Tuning a nanobody against a Nonomuraea cyclase

The site on this Nonomuraea cyclase is a helical stretch and its neighboring loops, where charged and polar side chains lie among aliphatic, aromatic and proline residues. A binder has to cover the nonpolar surface without leaving buried polar groups short of partners. The binder here is a 121-residue nanobody.

Target sequence: MQRTLIVAKMDAANADAVAALFAKSDASELPHLIGASRRTLFRFHDLYFHLVEAGEDITDGLYKARSTELYKELNTGLSEFISPYDPNWREPKDAMATPFYHWEA

Starting nanobody sequence: EVQLVESGGGLVQAGGSLRLSCAASGRTFSIAQMGWFRQAPGKERTFVARILGIDGETYYADSVKGRFTISRDNAKNTVYLQMNSLKPEDTAIYYCAAKLYRVGGRRTEYWGQGTQVTVSS

Computed backbone of the complex, before any changes:
């Protein structure tokens, strides 16, 4: 299982609206286009954490999906609520956390 | 509060190019997206292009795809519209717009005063 963790900012009051956007999108073909198997959203104060789990790294699938109408609809909706953590954020990979330790039982 | 100042409009022959600029000032860290709209005489204002704050993704109206490019300079809080292969039907007042990130349910948008683009045949 490959994991991608996206870190950003979100007003905590908007969590239900953001979850609704993903619920609609996850009912479409978009998760298949990206290759996502599981999505979990976390908030902590004004921080937003988005964990995607997949059988393989989703980066290529995500970038290919960016041209689709399904992605554009989701991303446009999220853009009103999710703001950059890093002010130099220009593309999705700029928000992806770098893993630096892994352990398995 | 955000102020937007457009510049770069003018008169150009068909097939020519112009670059519009929109400088944002004020609470620019709150801007979720910036974009360009245009209004031809006697017509409704229509979408041209936008760029998202979160990931820099760009979106275009079908009528300008391949000819216009929106970009931004975060250090200057400025968004550009490079307009190539201009046609007479591109003649319009071009408005810059900024939409803020929503806080609760509140929607907040700001508009510039517009800059005239005239494309002669």
């Amino acid at each position: 299982m490959q994991r991608t963790l996206i870190v950003a900012k979100m007003d905590a009051a908007n969590a239900d609206a953001v979850a609704a956007l993903f619920a609609k999108s996850d009912a479409s073909e978009l998760p298949h286009l990206i290759g996502a198997s599981r999505r979990t959203l976390f908030r902590f104060h004004d921080l937003y954490f988005h964990l995607v789990e997949a059988g393989e790294d989703i980066t290529d699938g995500l970038y290919k999906a960016r041209s689709t109408e399904l992605y554009k609809e989701l991303n446009t909706g999220l853009s009103e609520f999710i703001s950059p953590y890093d002010p130099n954020w220009r593309e999705p990979k700029d928000a992806m956390a770098t893993p630096f330790y892994h352990w398995e039982a | 509060e955000v102020q937007l100042v457009e510049s770069g409009g003018g008169l150009v022959q068909a097939g020519g190019s112009l670059r519009l600029s929109c400088a944002a000032s004020g609470r620019t860290f709150s801007i979720a997206q910036m974009g360009w709209f245009r209004q031809a005489p006697g017509k409704e204002r229509t979408f041209v292009a936008r760029i998202l704050g979160i990931d820099g993704e760009t979106y275009y109206a079908d009528s300008v795809k391949g000819r216009f490019t929106i970009s931004r300079d975060n250090a200057k809080n400025t968004v550009y519209l490079q307009m190539n292969s201009l046609k007479p039907e591109d003649t319009a007042i071009y408005y810059c717009a900024a939409k803020l990130y929503r806080v609760g349910g509140r929607r907040t948008e700001y508009w510039g005063q517009g800059t005239q683009v005239t494309v002669s045949s």

Numbering runs sequentially along each chain and follows no antibody scheme. Structures and outcomes alike are computed, not measured, so each change in binding is a model's prediction about that variant's interface.

At the start, the nanobody's CDR1 reaches target Ser79, CDR2 spans target residues from Arg66 to Trp89, and CDR3 meets target Asn14 and the stretch from Ser79 to Ser83. Every mutation is in the nanobody and is made on the best design so far.

Q33N shortens a CDR1 glutamine that hydrogen-bonds to target Ser79. The variant scores above the starting design and is carried forward. Asn33 bonds to the backbone of Ser79, and nearby Ile31 gains contact with target Pro84 and Pro87, although the nanobody's Ile54 loses target Trp89. The shorter amide may let CDR1 settle closer to the proline-rich loop.

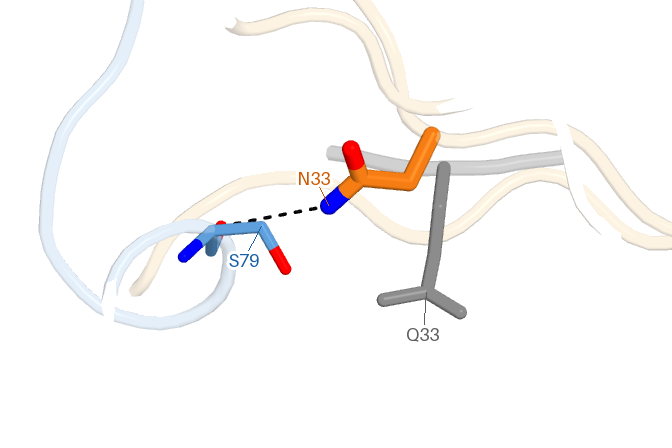
Q33N beside target Ser79, with the old side chain in gray, the new one in orange and the target in blue. Each close-up shows one of several predicted models, with close polar atoms joined by dashes; the discussion ignores those that don't recur across predictions.

I54F puts an aromatic ring in CDR2, where Ile54 rests against target Asn75, Leu78, Ser79 and Ile82. This scores below the best design so far. Phe54 keeps those partners and adds Ser83 and Pro84, but the nanobody's Tyr101 loses target Lys9 and Ile82. The ring probably widens its own footprint at some cost to the fit around it.

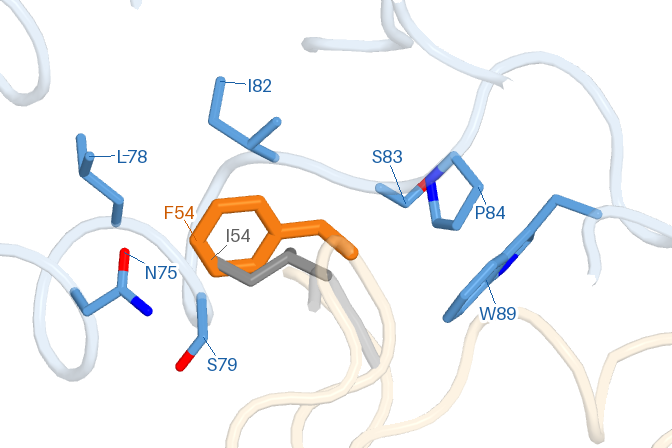
I54F among target Asn75, Leu78, Ser79, Ile82, Ser83 and Pro84.

Asp55 in CDR2 hydrogen-bonds to target Tyr71 and Asn75, and through its backbone to Arg66. With D55L, the design scores far below the best so far. The model finds no reliable placement for the nanobody, so there are no new contacts to read. Leucine is close to aspartate in size, which suggests that the loss of the carboxylate is what matters.

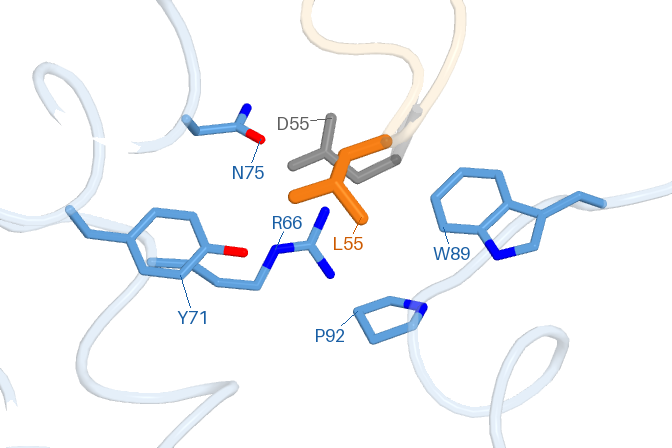
D55L with target Arg66, Tyr71, Asn75, Trp89 and Pro92.

E57I removes a CDR2 glutamate that lies against target Arg66 and forms a salt bridge with it. The variant scores above the best design so far and takes its place. Ile57 sits on target Tyr71, Lys72 and Asn75. The nanobody's Ile54 picks up target Ser83 and regains Trp89, while its Asp55 and Tyr59 give up hydrogen bonds to Asn75. Covering this helical surface seems to be worth more than the glutamate's ion pair, which would have to compete with water.

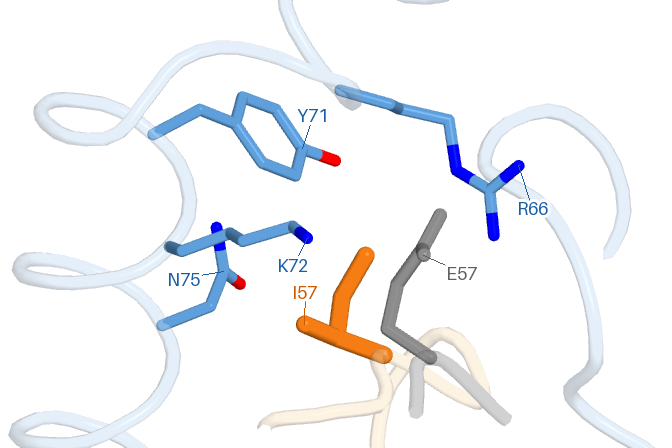
E57I with target Arg66, Tyr71, Lys72 and Asn75.

Tyr59 in CDR2 now only grazes target Glu69, and Y59H gives it a smaller, more polar ring. The result scores below the best design so far. His59 has no lasting contact with the target, and the nanobody's Ile54 and Asp55 lose Trp89 and Pro92, respectively. CDR2 may have shifted, though so slight an original contact explains little.

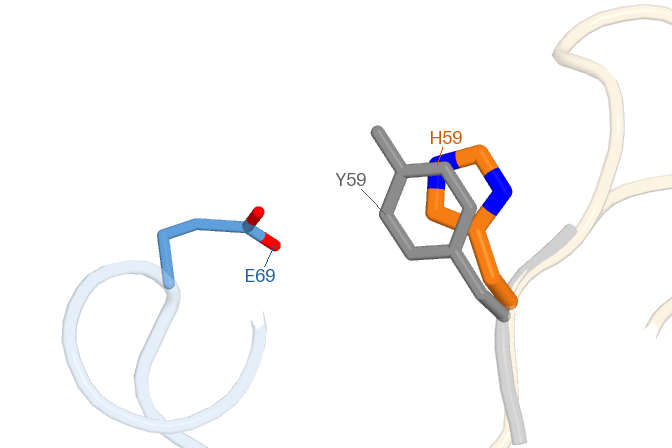
Y59H near target Glu69.

Y101F takes the hydroxyl off a CDR3 tyrosine that lies on target Phe81, Ile82 and Ser83. It scores below the best design so far. Phe101 touches the same residues, and the nanobody's Asn33 still bonds to target Ser79, though no longer to its backbone. Contacts this similar give no clear reason for the drop.

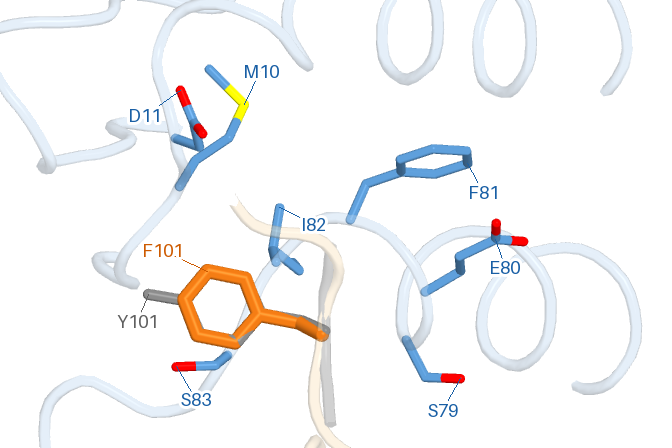
Y101F with the target stretch from Ser79 to Ser83.

I57F enlarges the CDR2 isoleucine that covers target Tyr71, Lys72 and Asn75. This variant scores below the best design so far. Phe57 touches Arg66 and Lys72 but leaves Tyr71 and Asn75, and the nanobody's Asp55 loses a salt bridge it had formed with Arg66. Nonpolar character alone appears insufficient here, with a compact branched side chain fitting the helix better than a flat ring.

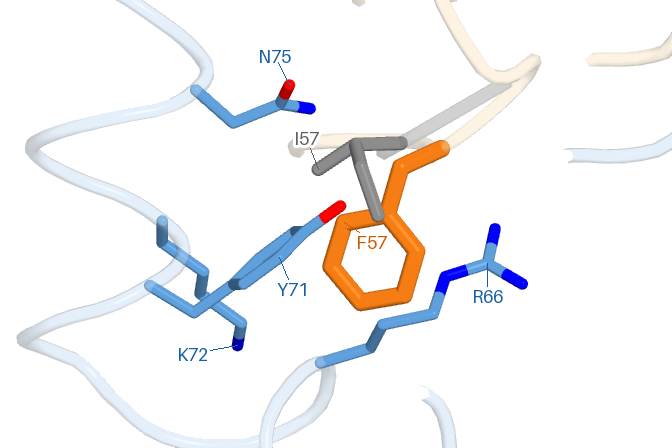
I57F with target Arg66, Tyr71, Lys72 and Asn75.

D55N turns the CDR2 aspartate into its neutral amide. At this stage Asp55 has the salt bridge and a backbone hydrogen bond to target Arg66, bonds to Tyr71, and nestles against Tyr71, Trp89 and Pro92. The variant scores far below the best design so far, and its position on the target becomes uncertain. Asparagine keeps the shape and can still hydrogen-bond, so the negative charge is probably what this spot needs.

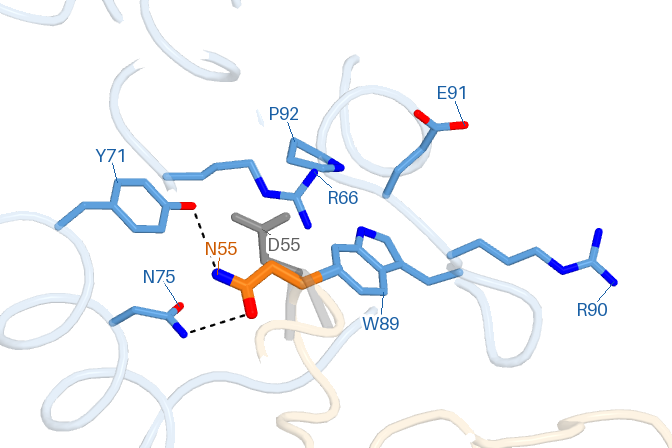
D55N with target Arg66, Tyr71, Trp89 and Pro92.

In CDR3, Arg107 leans on target Glu80. R107P replaces it with proline and scores far below the best design so far. No trustworthy complex emerges. Losing a long, positive side chain beside the glutamate could be responsible, and proline may also distort the loop by restricting its backbone.

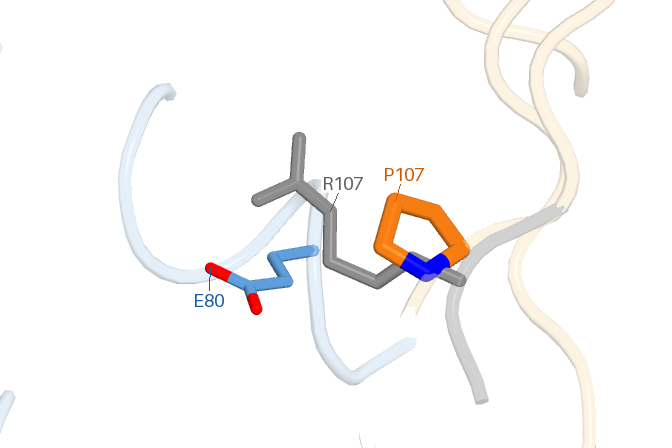
R107P laid onto the earlier design's pose, beside target Glu80.

G104N adds a side chain to a CDR3 glycine whose backbone hydrogen-bonds to target Asp11. The variant scores about level with the best design so far and is not kept. Asn104 makes the same backbone bond and nothing more. The position seems to work through its main chain, with room for a side chain that contributes little.

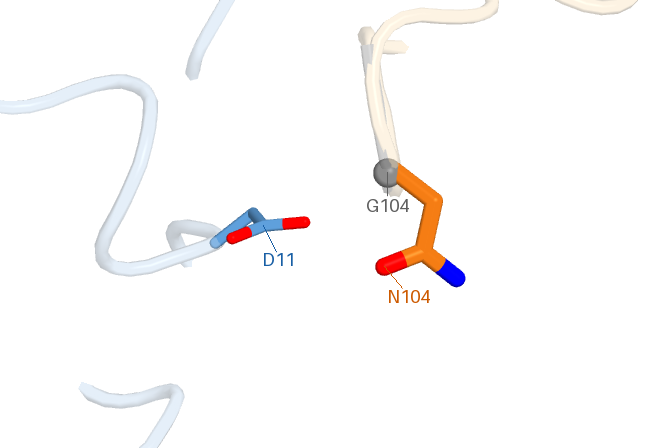
G104N beside target Asp11.

N33Y places a large ring in CDR1, where Asn33 bonds to the backbone of target Ser79. The design scores far below the best so far. Tyr33 only brushes Ser79 and Glu80, while the nanobody's Ile31 comes off target Pro84 and Pro87 and its Ile54 off Asn75. Tyrosine is probably too long to make the same bond and unsettles the neighboring contacts.

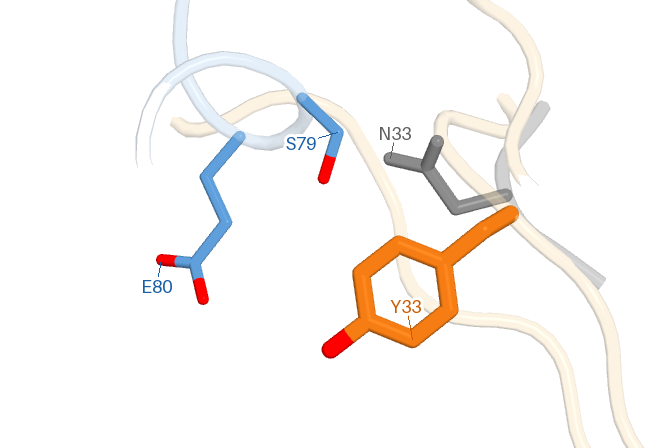
N33Y near target Ser79 and Glu80.

N33S exchanges the same asparagine, with its bond to the target's Ser79 backbone, for a small hydroxyl side chain. It too scores far below the best design so far. Ser33 holds no steady contact, and Ile31 and Ile54 lose the same target partners as with tyrosine. Serine likely falls short, so the comparison of Gln, Asn, Tyr and Ser points to a polar group of just the right reach.

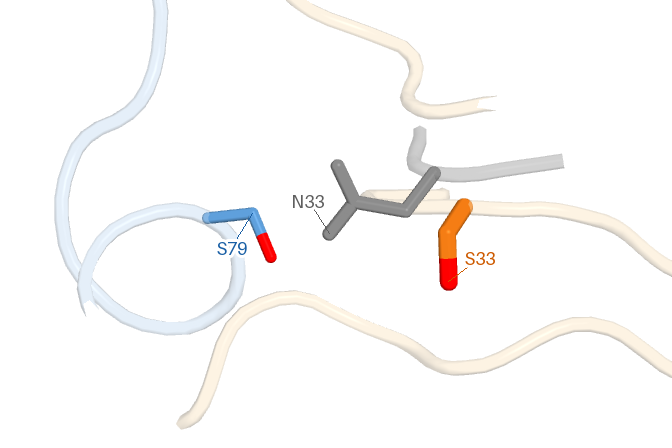
N33S near target Ser79.

Y59L substitutes an aliphatic side chain for the CDR2 tyrosine that skims target Glu69. This scores above the best design so far and is retained. Leu59 makes only glancing contact with target Lys72 and Thr76, and no other contacts change. They do not account for the gain, although leucine may suit the edge of the helix better than tyrosine or histidine does.

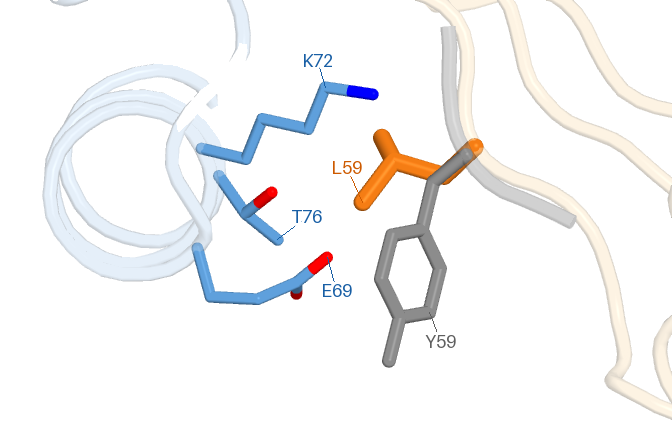
Y59L near target Glu69, Lys72 and Thr76.

Leu52 in CDR2 lies across target Asn75 and Ser79, and L52V shortens it by one carbon. The variant scores far below the best design so far. Val52 still meets Ser79 but no longer reaches Asn75. These residues are one helical turn apart, and leucine's length is probably needed to span them.

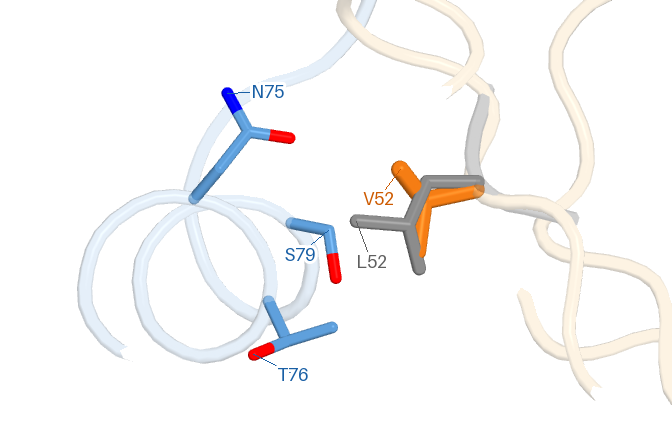
L52V with target Asn75, Thr76 and Ser79.

I54T makes CDR2 smaller and more polar where Ile54 now touches target Asn75, Leu78, Ser79, Ile82, Ser83, Pro84 and Trp89. The outcome is a design that scores far below the best so far. Thr54 retains only Ser79 and Ile82. The nanobody also loses the Asn33 bond to the Ser79 backbone and the Asp55 salt bridge to Arg66. Together with the phenylalanine result, this suggests a largely nonpolar hollow that isoleucine fills well.

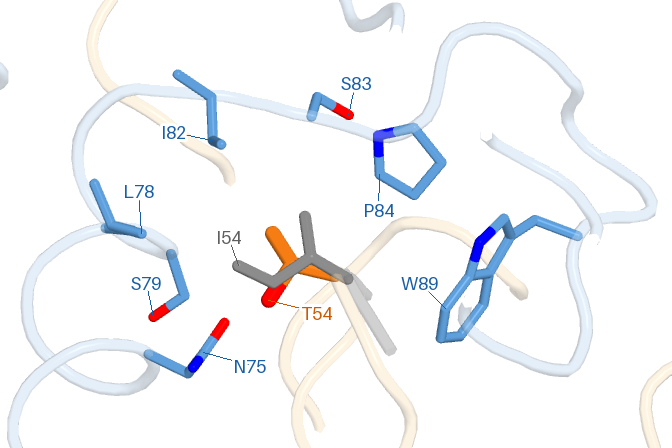
I54T among target Asn75, Leu78, Ser79, Ile82, Ser83, Pro84 and Trp89.

R107Y puts an aromatic ring in place of the CDR3 arginine that contacts target Glu80. It scores far below the best design so far, again without a dependable binding position. Tyrosine does not restrict the backbone as proline does, so the shared result suggests that arginine itself matters, perhaps through its charge or its flexible reach.

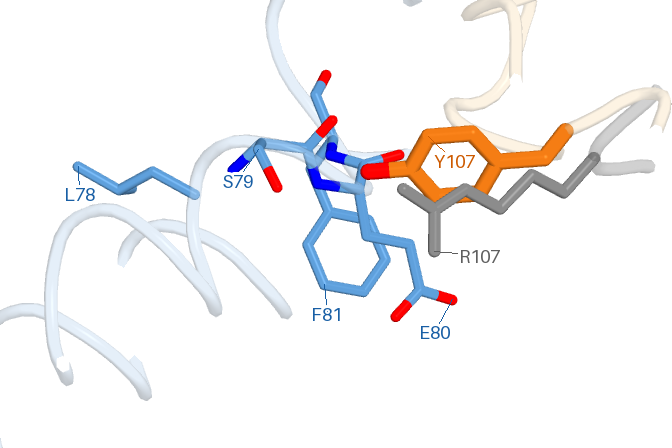
R107Y laid onto the earlier design's pose, with target Leu78, Ser79, Glu80 and Phe81.

Y101L removes the CDR3 ring that rests on target Phe81, Ile82 and Ser83. The variant scores roughly even with the best design so far, and tyrosine stays. Leu101 keeps Phe81 and Ser83. The nanobody's Lys99 gains a salt bridge to target Glu80 and its Leu52 meets Thr76, while Ile31 and Ile54 lose Pro84 and Asn33 loses its bond to the Ser79 backbone. These changes may offset each other. Neither the ring nor the hydroxyl appears essential, which leaves phenylalanine's poorer showing unexplained.

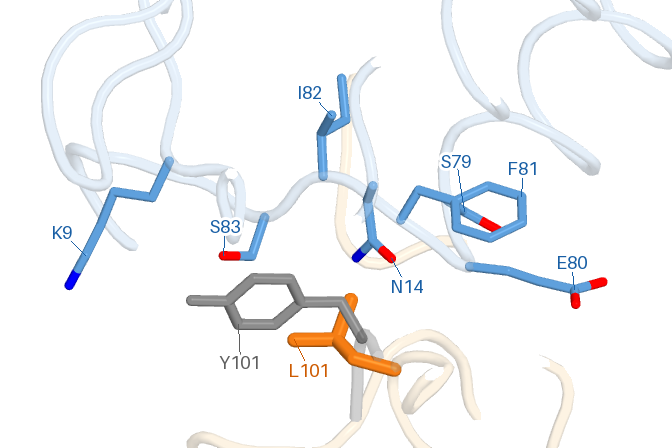
Y101L with target Lys9, Asn14 and the stretch from Ser79 to Ser83.

D55K reverses the charge of the CDR2 aspartate that pairs with target Arg66, bonds to Tyr71 and touches Trp89 and Pro92. This variant scores far below the best design so far. As with leucine and asparagine, the model cannot place the nanobody with confidence. Lysine removes the carboxylate and would probably repel Arg66 as well.

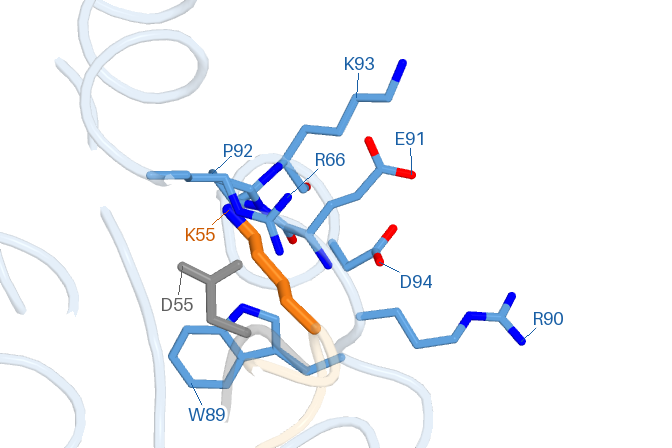
D55K laid onto the earlier design's pose, with target Arg66 and the stretch from Trp89 to Asp94.

The best design overall is Q33N/E57I/Y59L. It scores far above the starting nanobody, and its predicted interface is of moderate confidence.

Final nanobody sequence: EVQLVESGGGLVQAGGSLRLSCAASGRTFSIANMGWFRQAPGKERTFVARILGIDGITLYADSVKGRFTISRDNAKNTVYLQMNSLKPEDTAIYYCAAKLYRVGGRRTEYWGQGTQVTVSS

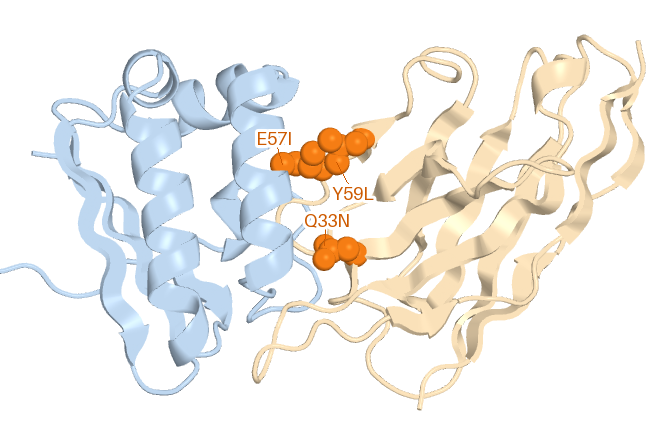
The final complex, with the target in pale blue, the nanobody in pale orange and the side chains that differ from the start as orange spheres.

For this target, the predictions favor a closely fitted aliphatic patch in CDR2, flanked by specific polar contacts. On the nanobody, Leu52 spans target Asn75 and Ser79, Ile54 fills the space by Leu78, Ile82 and Trp89, and Ile57 covers Tyr71, Lys72 and Asn75. Leucine is also preferred at position 59, for less clear reasons. The polar anchors are the negative charge of Asp55 at target Arg66 and Tyr71, and the short amide of Asn33 at the Ser79 backbone.

In CDR3, the predictions favor keeping Arg107 beside target Glu80. The nanobody's Arg102 forms a salt bridge with that glutamate and its Ile31 in CDR1 rests on the target's prolines, but neither is tested by mutation. There is some freedom at position 101, which takes tyrosine or leucine, and at 104, which takes glycine or asparagine. The changes to avoid are removing the charge at 55 or 107, shrinking 52 or 54, changing the reach at 33, and introducing phenylalanine at 54, 57 or 101 or histidine at 59.